Designing a minibinder against an MmcB-related protein

The target is a protein from Alphaproteobacteria related to the DNA repair protein MmcB. Its binding site centers on a set of strands, bordered by loops and helices that carry several charged side chains.

Target sequence: MEHKQNDLFAQLDAIDSNNPPLIAAEGIIRGTTRLIRDMGFEVLEEFKLNSRRRVDLAGFDRKGRCVIVEVKSSLADFQADNKWHNYLPHCDFFYFAVDDDFPRDVLPAAEGLIIANAFQGAVIRPADERKMNGSRRRTQLLNFARVSARRVAQWRDPAPRAFY

Starting minibinder, 92 residues: MSERERRRRAKFLLEKLKSTLKMIRSAIKRLESGDGGNDEEDEYMARVLISRFKRTLEELKEVISEDQEEELKELEEEFEELEERFERIRAR

The predicted pose of the binder on its target:
Amino acid sequence: MEHKQNDLFAQLDAIDSNNPPLIAAEGIIRGTTRLIRDMGFEVLEEFKLNSRRRVDLAGFDRKGRCVIVEVKSSLADFQADNKWHNYLPHCDFFYFAVDDDFPRDVLPAAEGLIIANAFQGAVIRPADERKMNGSRRRTQLLNFARVSARRVAQWRDPAPRAFY
Amino acid sequence: MSERERRRRAKFLLEKLKSTLKMIRSAIKRLESGDGGNDEEDEYMARVLISRFKRTLEELKEVISEDQEEELKELEEEFEELEERFERIRAR
Repeated sequence: MEHKQNDLFAQLDAIDSNNPPLIAAEGIIRGTTRLIRDMGFEVLEEFKLNSRRRVDLAGFDRKGRCVIVEVKSSLADFQADNKWHNYLPHCDFFYFAVDDDFPRDVLPAAEGLIIANAFQGAVIRPADERKMNGSRRRTQLLNFARVSARRVAQWRDPAPRAFY
Repeated sequence: MSERERRRRAKFLLEKLKSTLKMIRSAIKRLESGDGGNDEEDEYMARVLISRFKRTLEELKEVISEDQEEELKELEEEFEELEERFERIRAR
């Protein structure tokens, strides 16, 4: 018991001392996740929509409103993506998230915009609320809950994974 | 709050202040350059982050220890300079 408690404090101190180095996209994701959670959402990374498309971040707040965030780490990353508008019917709020060095002018002006680094993020253009279909909301909430439960189970009982 | 928890929180808040200040500096430099592309967005960003800095500073002062006060003073001095530069931009 005392050994476990001391290990917990050591783990917390490691988290507090330095954020580990991250690839650019992972840093944007971490800062964005912190921001979106501060805004009242709980968030999953790499969330698969019913359409089989995967978004970088998806979240729900206590009122059942859905946010989707698409991370773009470079101009080439954005220019190669012709499918982001397919995510719009699957959320109430949509944001692009980029770092401070990204050429923001290329991003669609009608969508929300987040600037983030590995420590934090800030909304610089608020997303308009566009209410998603009620049936789609219910399905997405159920899927979100199921994915969340699966990930918790995998944390508690890690095993070699053949698929995912 | 235990002393260990206080120190951990202070360290986190201090790093948050540093990150916030860096972002404010970047937004203000873009506004001062006069490139004109996204002045409204950068002004909004600076306003939001200046407010965040002030709130985070209030939280830090409740948990900061004496050995961190000199570093905090340096951050506050830079913040005050950036805030003054921002007010000059807004007055134009």

The starting binder meets this site with two helices. Helix 1 runs from target F119, N117 and Q120 past I115 to D100. Helix 2 lies against target I115 and I124, with polar contacts to R104 and R125 at one end and to Q120 and G121 farther along. All structures here are computational predictions, and every outcome is calculated from the interface rather than measured. Each design makes one change to the parent, meaning the best design so far.

1. What does S19G do in binder helix 1? Result: The modelled interface is about as good as before, and the parent stays. Serine hydrogen-bonds to target N117 and Q120 and rests against F119, whereas glycine offers only a backbone hydrogen bond to N117. The binder shifts: its Y44 leaves target I124, its E41 and N38 settle against target I124 and R104 respectively, and its K16 forms a salt bridge with target D38. These gains may offset the losses.

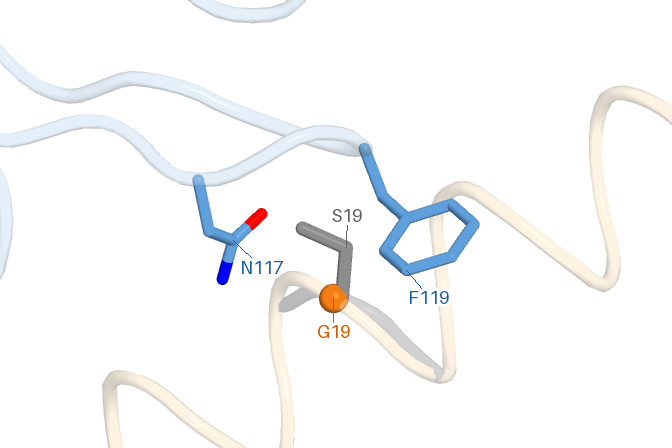
S19G near target N117 and F119, with the old binder laid onto the new pose, the old side chain in gray, the new in orange and target residues in blue. Here and below, any dashes link polar atoms that lie close in one sampled model; the text goes by what most predictions agree on, which may be fewer bonds.

2. How does G37A fare in the loop between these binder helices? Result: Predicted stability is essentially unchanged, so the change is not kept. Glycine has no consistent contact with the target, and alanine only grazes target D105. A methyl group beside a carboxylate probably has little to contribute.

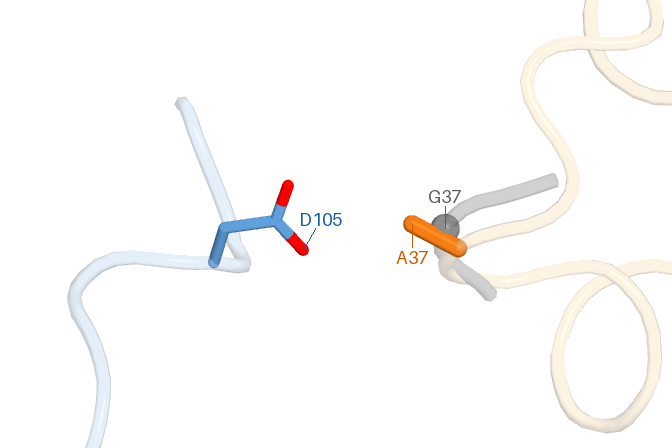
G37A near target D105, with the old binder laid onto the new pose.

3. What happens with E41L in binder helix 2? Result: The change is predicted to destabilize the complex greatly and is dropped. In the parent, glutamate forms salt bridges with target R104 and R125. With leucine, the binder cannot be placed reliably, so its new contacts are unknown. The likely cause is that a hydrocarbon side chain cannot balance the arginines' positive charges.

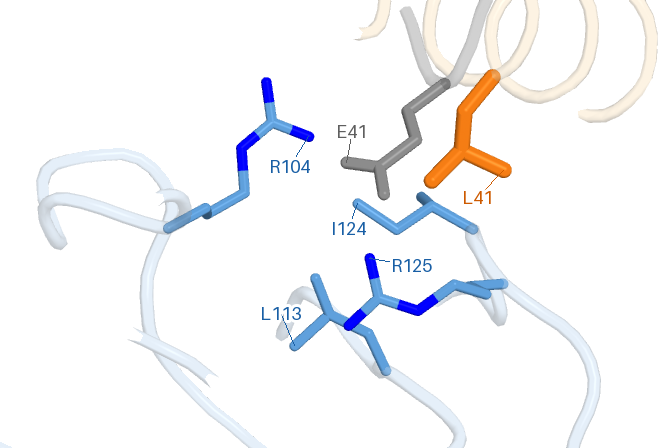
E41L laid onto the parent's pose, with target R104, L113, I124 and R125.

4. What about E41N at the same position? Result: The modelled interface deteriorates sharply, and glutamate stays. Again no dependable binding arrangement emerges. Asparagine is polar, but it is shorter than glutamate and uncharged. Together with leucine, it suggests that target R104 and R125 call for negative charge, sufficient reach, or both.

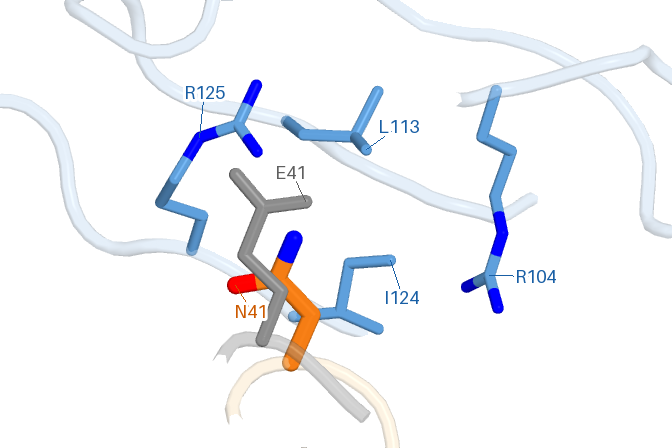
E41N with target R104, L113, I124 and R125.

5. How does R52F, farther along binder helix 2, affect the complex? Result: A large destabilization is predicted, and the parent stays. Arginine hydrogen-bonds to target Q120 and the backbone of G121, whereas the phenylalanine design has no trustworthy placement. A rigid ring with no hydrogen-bond donor probably suits this polar stretch of strand poorly.

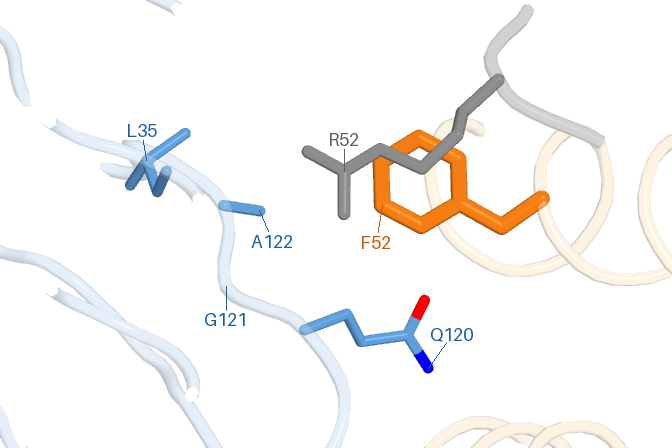
R52F with target L35, Q120, G121 and A122.

6. What does R52K do there? Result: The modelled interface deteriorates, so arginine stays. Lysine keeps the positive charge and the hydrogen bond to the target G121 backbone, but loses the bond to target Q120. Binder S19 also loses its bond to that glutamine. Arginine's broad guanidinium group can span neighboring acceptors more easily than lysine's amine, and the combined losses at target Q120 may explain the decline.

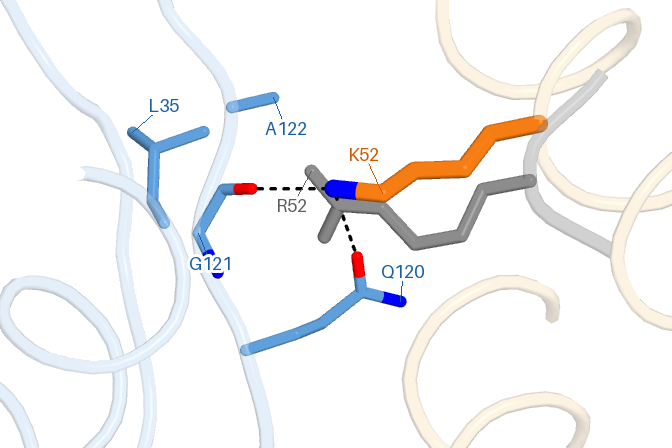
R52K with target L35, Q120, G121 and A122.

7. What follows from Y44R in binder helix 2? Result: It is predicted to stabilize the complex, and this design becomes the parent. Tyrosine lies against target I124, while arginine covers both I124 and P126. It forms no salt bridge, so the benefit plausibly comes from its long, flexible side chain fitting along more of this nonpolar surface.

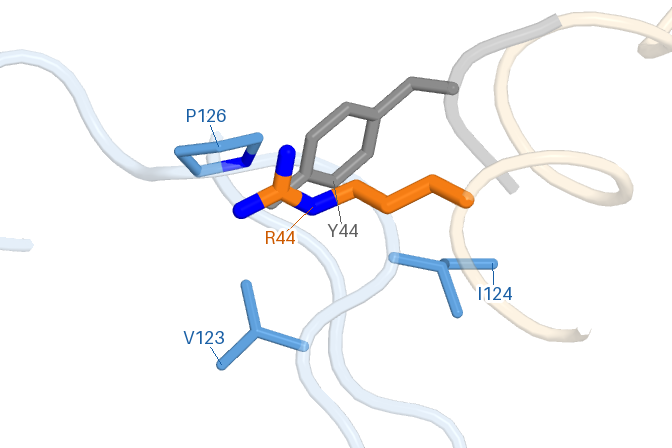
Y44R with target V123, I124 and P126.

8. How does F12Y fare in binder helix 1? Result: The modelled interface holds level, and the change is not kept. Phenylalanine has no persistent target contact in this parent. Tyrosine meets the ring of target F119 as the binder shifts, but its hydroxyl finds no hydrogen-bond partner on the target. The added packing alone appears insufficient.

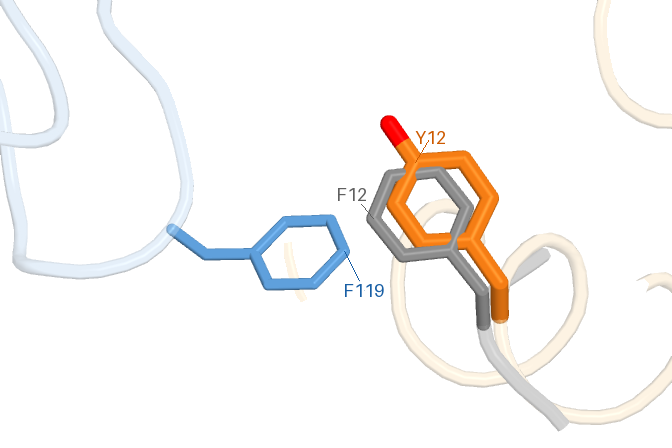
F12Y with target F119.

9. What is the effect of M45L in binder helix 2? Result: The modelled interface improves, and M45L joins Y44R in the parent. Methionine touches target I115 and I124, while leucine touches only I124. The binder shifts, and its M23 loses contact with target Q120. These losses do not explain the gain, though the shorter, branched leucine may let the helices seat more favorably.

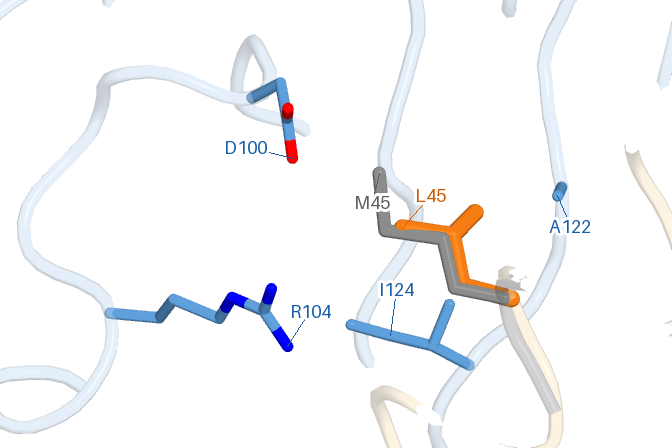
M45L near target D100, R104, A122 and I124, with the old binder laid onto the new pose.

10. What happens with K16V in binder helix 1? Result: The change is predicted to destabilize the complex and is dropped. In the current parent, lysine lies against target F119. Valine instead contacts target Q120 and A122, with the binder in a different pose. The short, branched side chain probably cannot replace lysine's long methylene chain against the aromatic ring, and valine is also less favorable in helices.

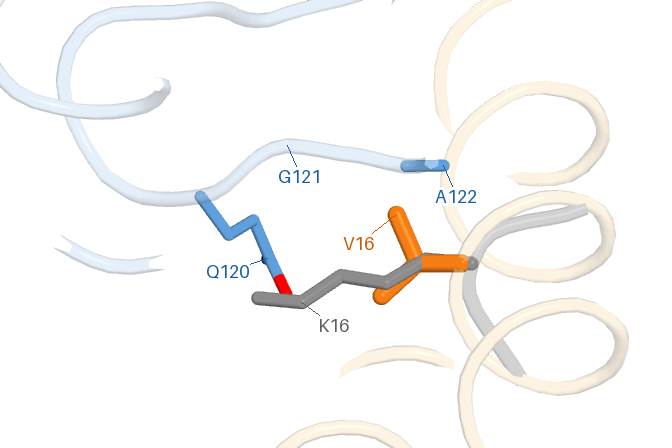
K16V near target Q120, G121 and A122, with the old binder laid onto the new pose.

11. What does F12Y do in the current parent? Result: The modelled interface improves, and the change is carried forward. Binder F12 now already rests on target F119. Tyrosine keeps that contact, adds packing against target N19 and hydrogen-bonds to target R34. This parent differs from that of design 8 only by M45L, so the shift accompanying leucine may have brought the hydroxyl within reach of a partner.

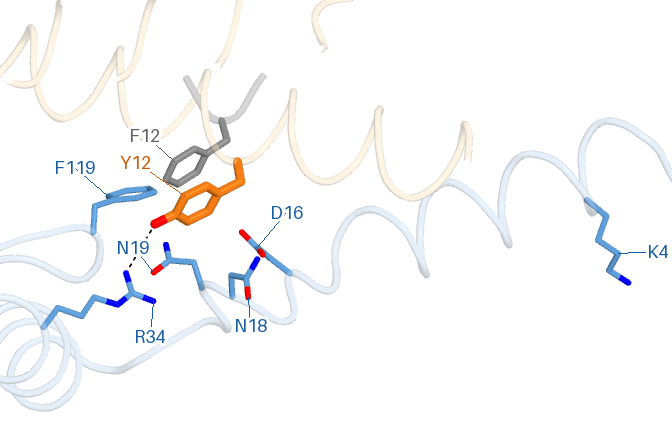
F12Y with target K4, D16, N18, N19, R34 and F119.

12. How does S26Y in binder helix 1 affect the complex? Result: The modelled interface deteriorates, and serine stays. Serine only brushes target D100, whereas tyrosine presses against D100 and I115 and hydrogen-bonds to R104. The binder shifts, its S19 and M23 regain target Q120, and its R30 lies against the like-charged target R104. Meanwhile, binder R30 loses its salt bridge to target D100, and binder Y12 and N38 lose their hydrogen bonds to target R34 and D105 respectively. Making room for the ring seems to cost more than it adds.

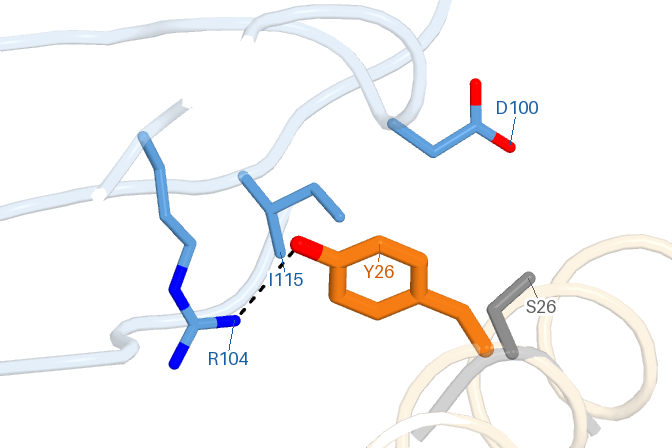
S26Y near target D100, R104 and I115, with the old binder laid onto the new pose.

13. What does R52K do in the current parent? Result: Predicted stability is about the same, and arginine stays. The hydrogen bonds to target Q120 and G121 give way to glancing contacts, while binder V48 gains packing against target A122, which may compensate. Also, unlike in design 6, binder S19 has no bond to target Q120 left to lose.

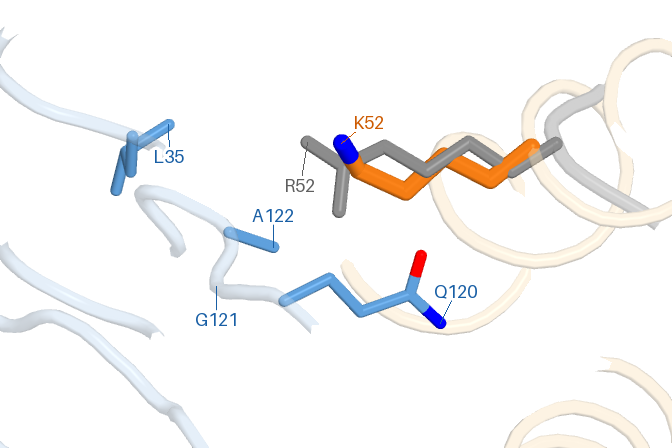
R52K with target L35, Q120, G121 and A122.

14. What follows from S19Q in binder helix 1? Result: The modelled interface is largely unaffected, and the parent stays. Glutamine keeps serine's contact with target F119 but loses the hydrogen bond to N117. Since glycine is also tolerated in design 1, serine's hydroxyl appears dispensable here.

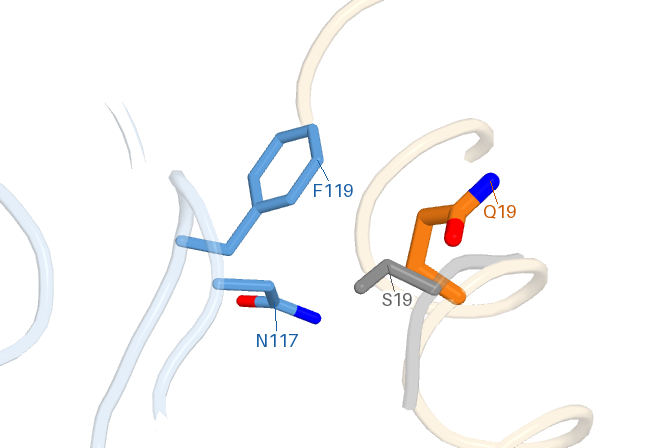
S19Q with target N117 and F119.

15. How does T20S fare at the next binder position? Result: The complex is predicted to be about as stable, and threonine stays. Both side chains carry a hydroxyl, and both residues hydrogen-bond to target Q120. Threonine's extra methyl group therefore seems to matter little.

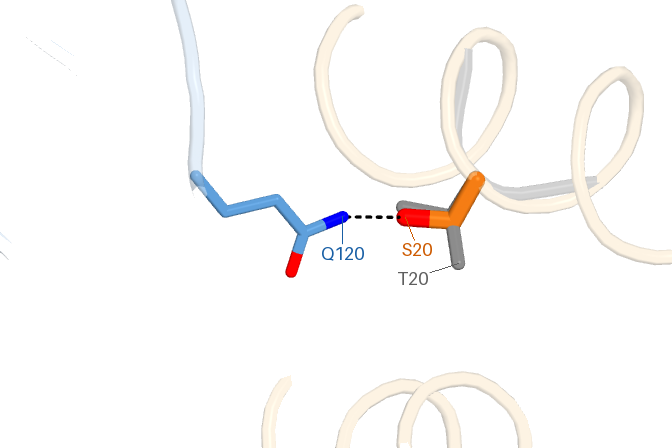
T20S with target Q120.

16. What is the effect of S26K in binder helix 1? Result: The modelled interface neither improves nor deteriorates appreciably, so the parent stays. Serine's faint contact with target D100 is replaced by salt bridges to D100 and D101. The charges match, but the cost of shedding water and immobilizing a flexible lysine may cancel the benefit.

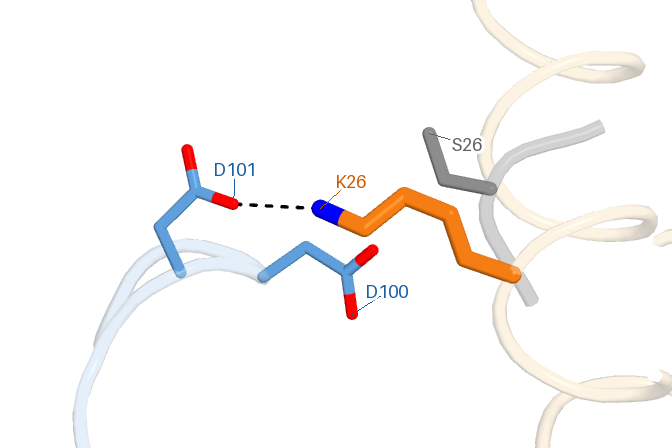
S26K with target D100 and D101.

The best design overall is design 11, which carries Y44R, M45L and F12Y. Its interface is confidently predicted and, as modelled, greatly improved over the start.

Final sequence: MSERERRRRAKYLLEKLKSTLKMIRSAIKRLESGDGGNDEEDERLARVLISRFKRTLEELKEVISEDQEEELKELEEEFEELEERFERIRAR

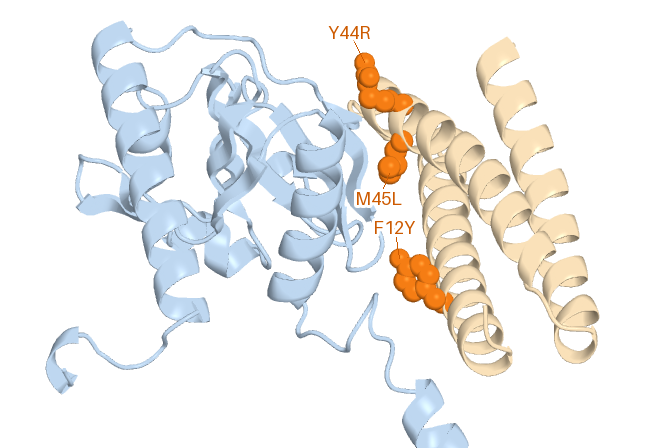
The whole final complex, with the target in pale blue, the binder in pale orange and the side chains that differ from the start as orange spheres.

What does this target want from a binder? The predictions favor glutamate at binder position 41, facing target R104 and R125, and a long, positively charged hydrogen-bond donor at position 52, beside target Q120 and G121. Arginine is the safer choice there, since lysine matches it in only one of two parents. Binder D42, R30 and N38 add polar contacts to target R104, D100 and D105 respectively, though no design tests them directly.

For packing, the predictions favor binder R44 along target I124 and P126, with binder L45 also on I124. Around target F119 they favor the long side chain of binder K16 and, once L45 is present, a tyrosine at position 12 that reaches target R34. Binder positions 19, 20 and 37 tolerate the changes tried, and position 26 accepts serine or lysine.

The predictions disfavor leucine or asparagine at binder position 41 and phenylalanine at 52 most strongly, followed by valine at 16 and tyrosine at 26. Extra contacts alone do not ensure a better modelled interface, because a side chain's value depends on how the rest of the binder sits.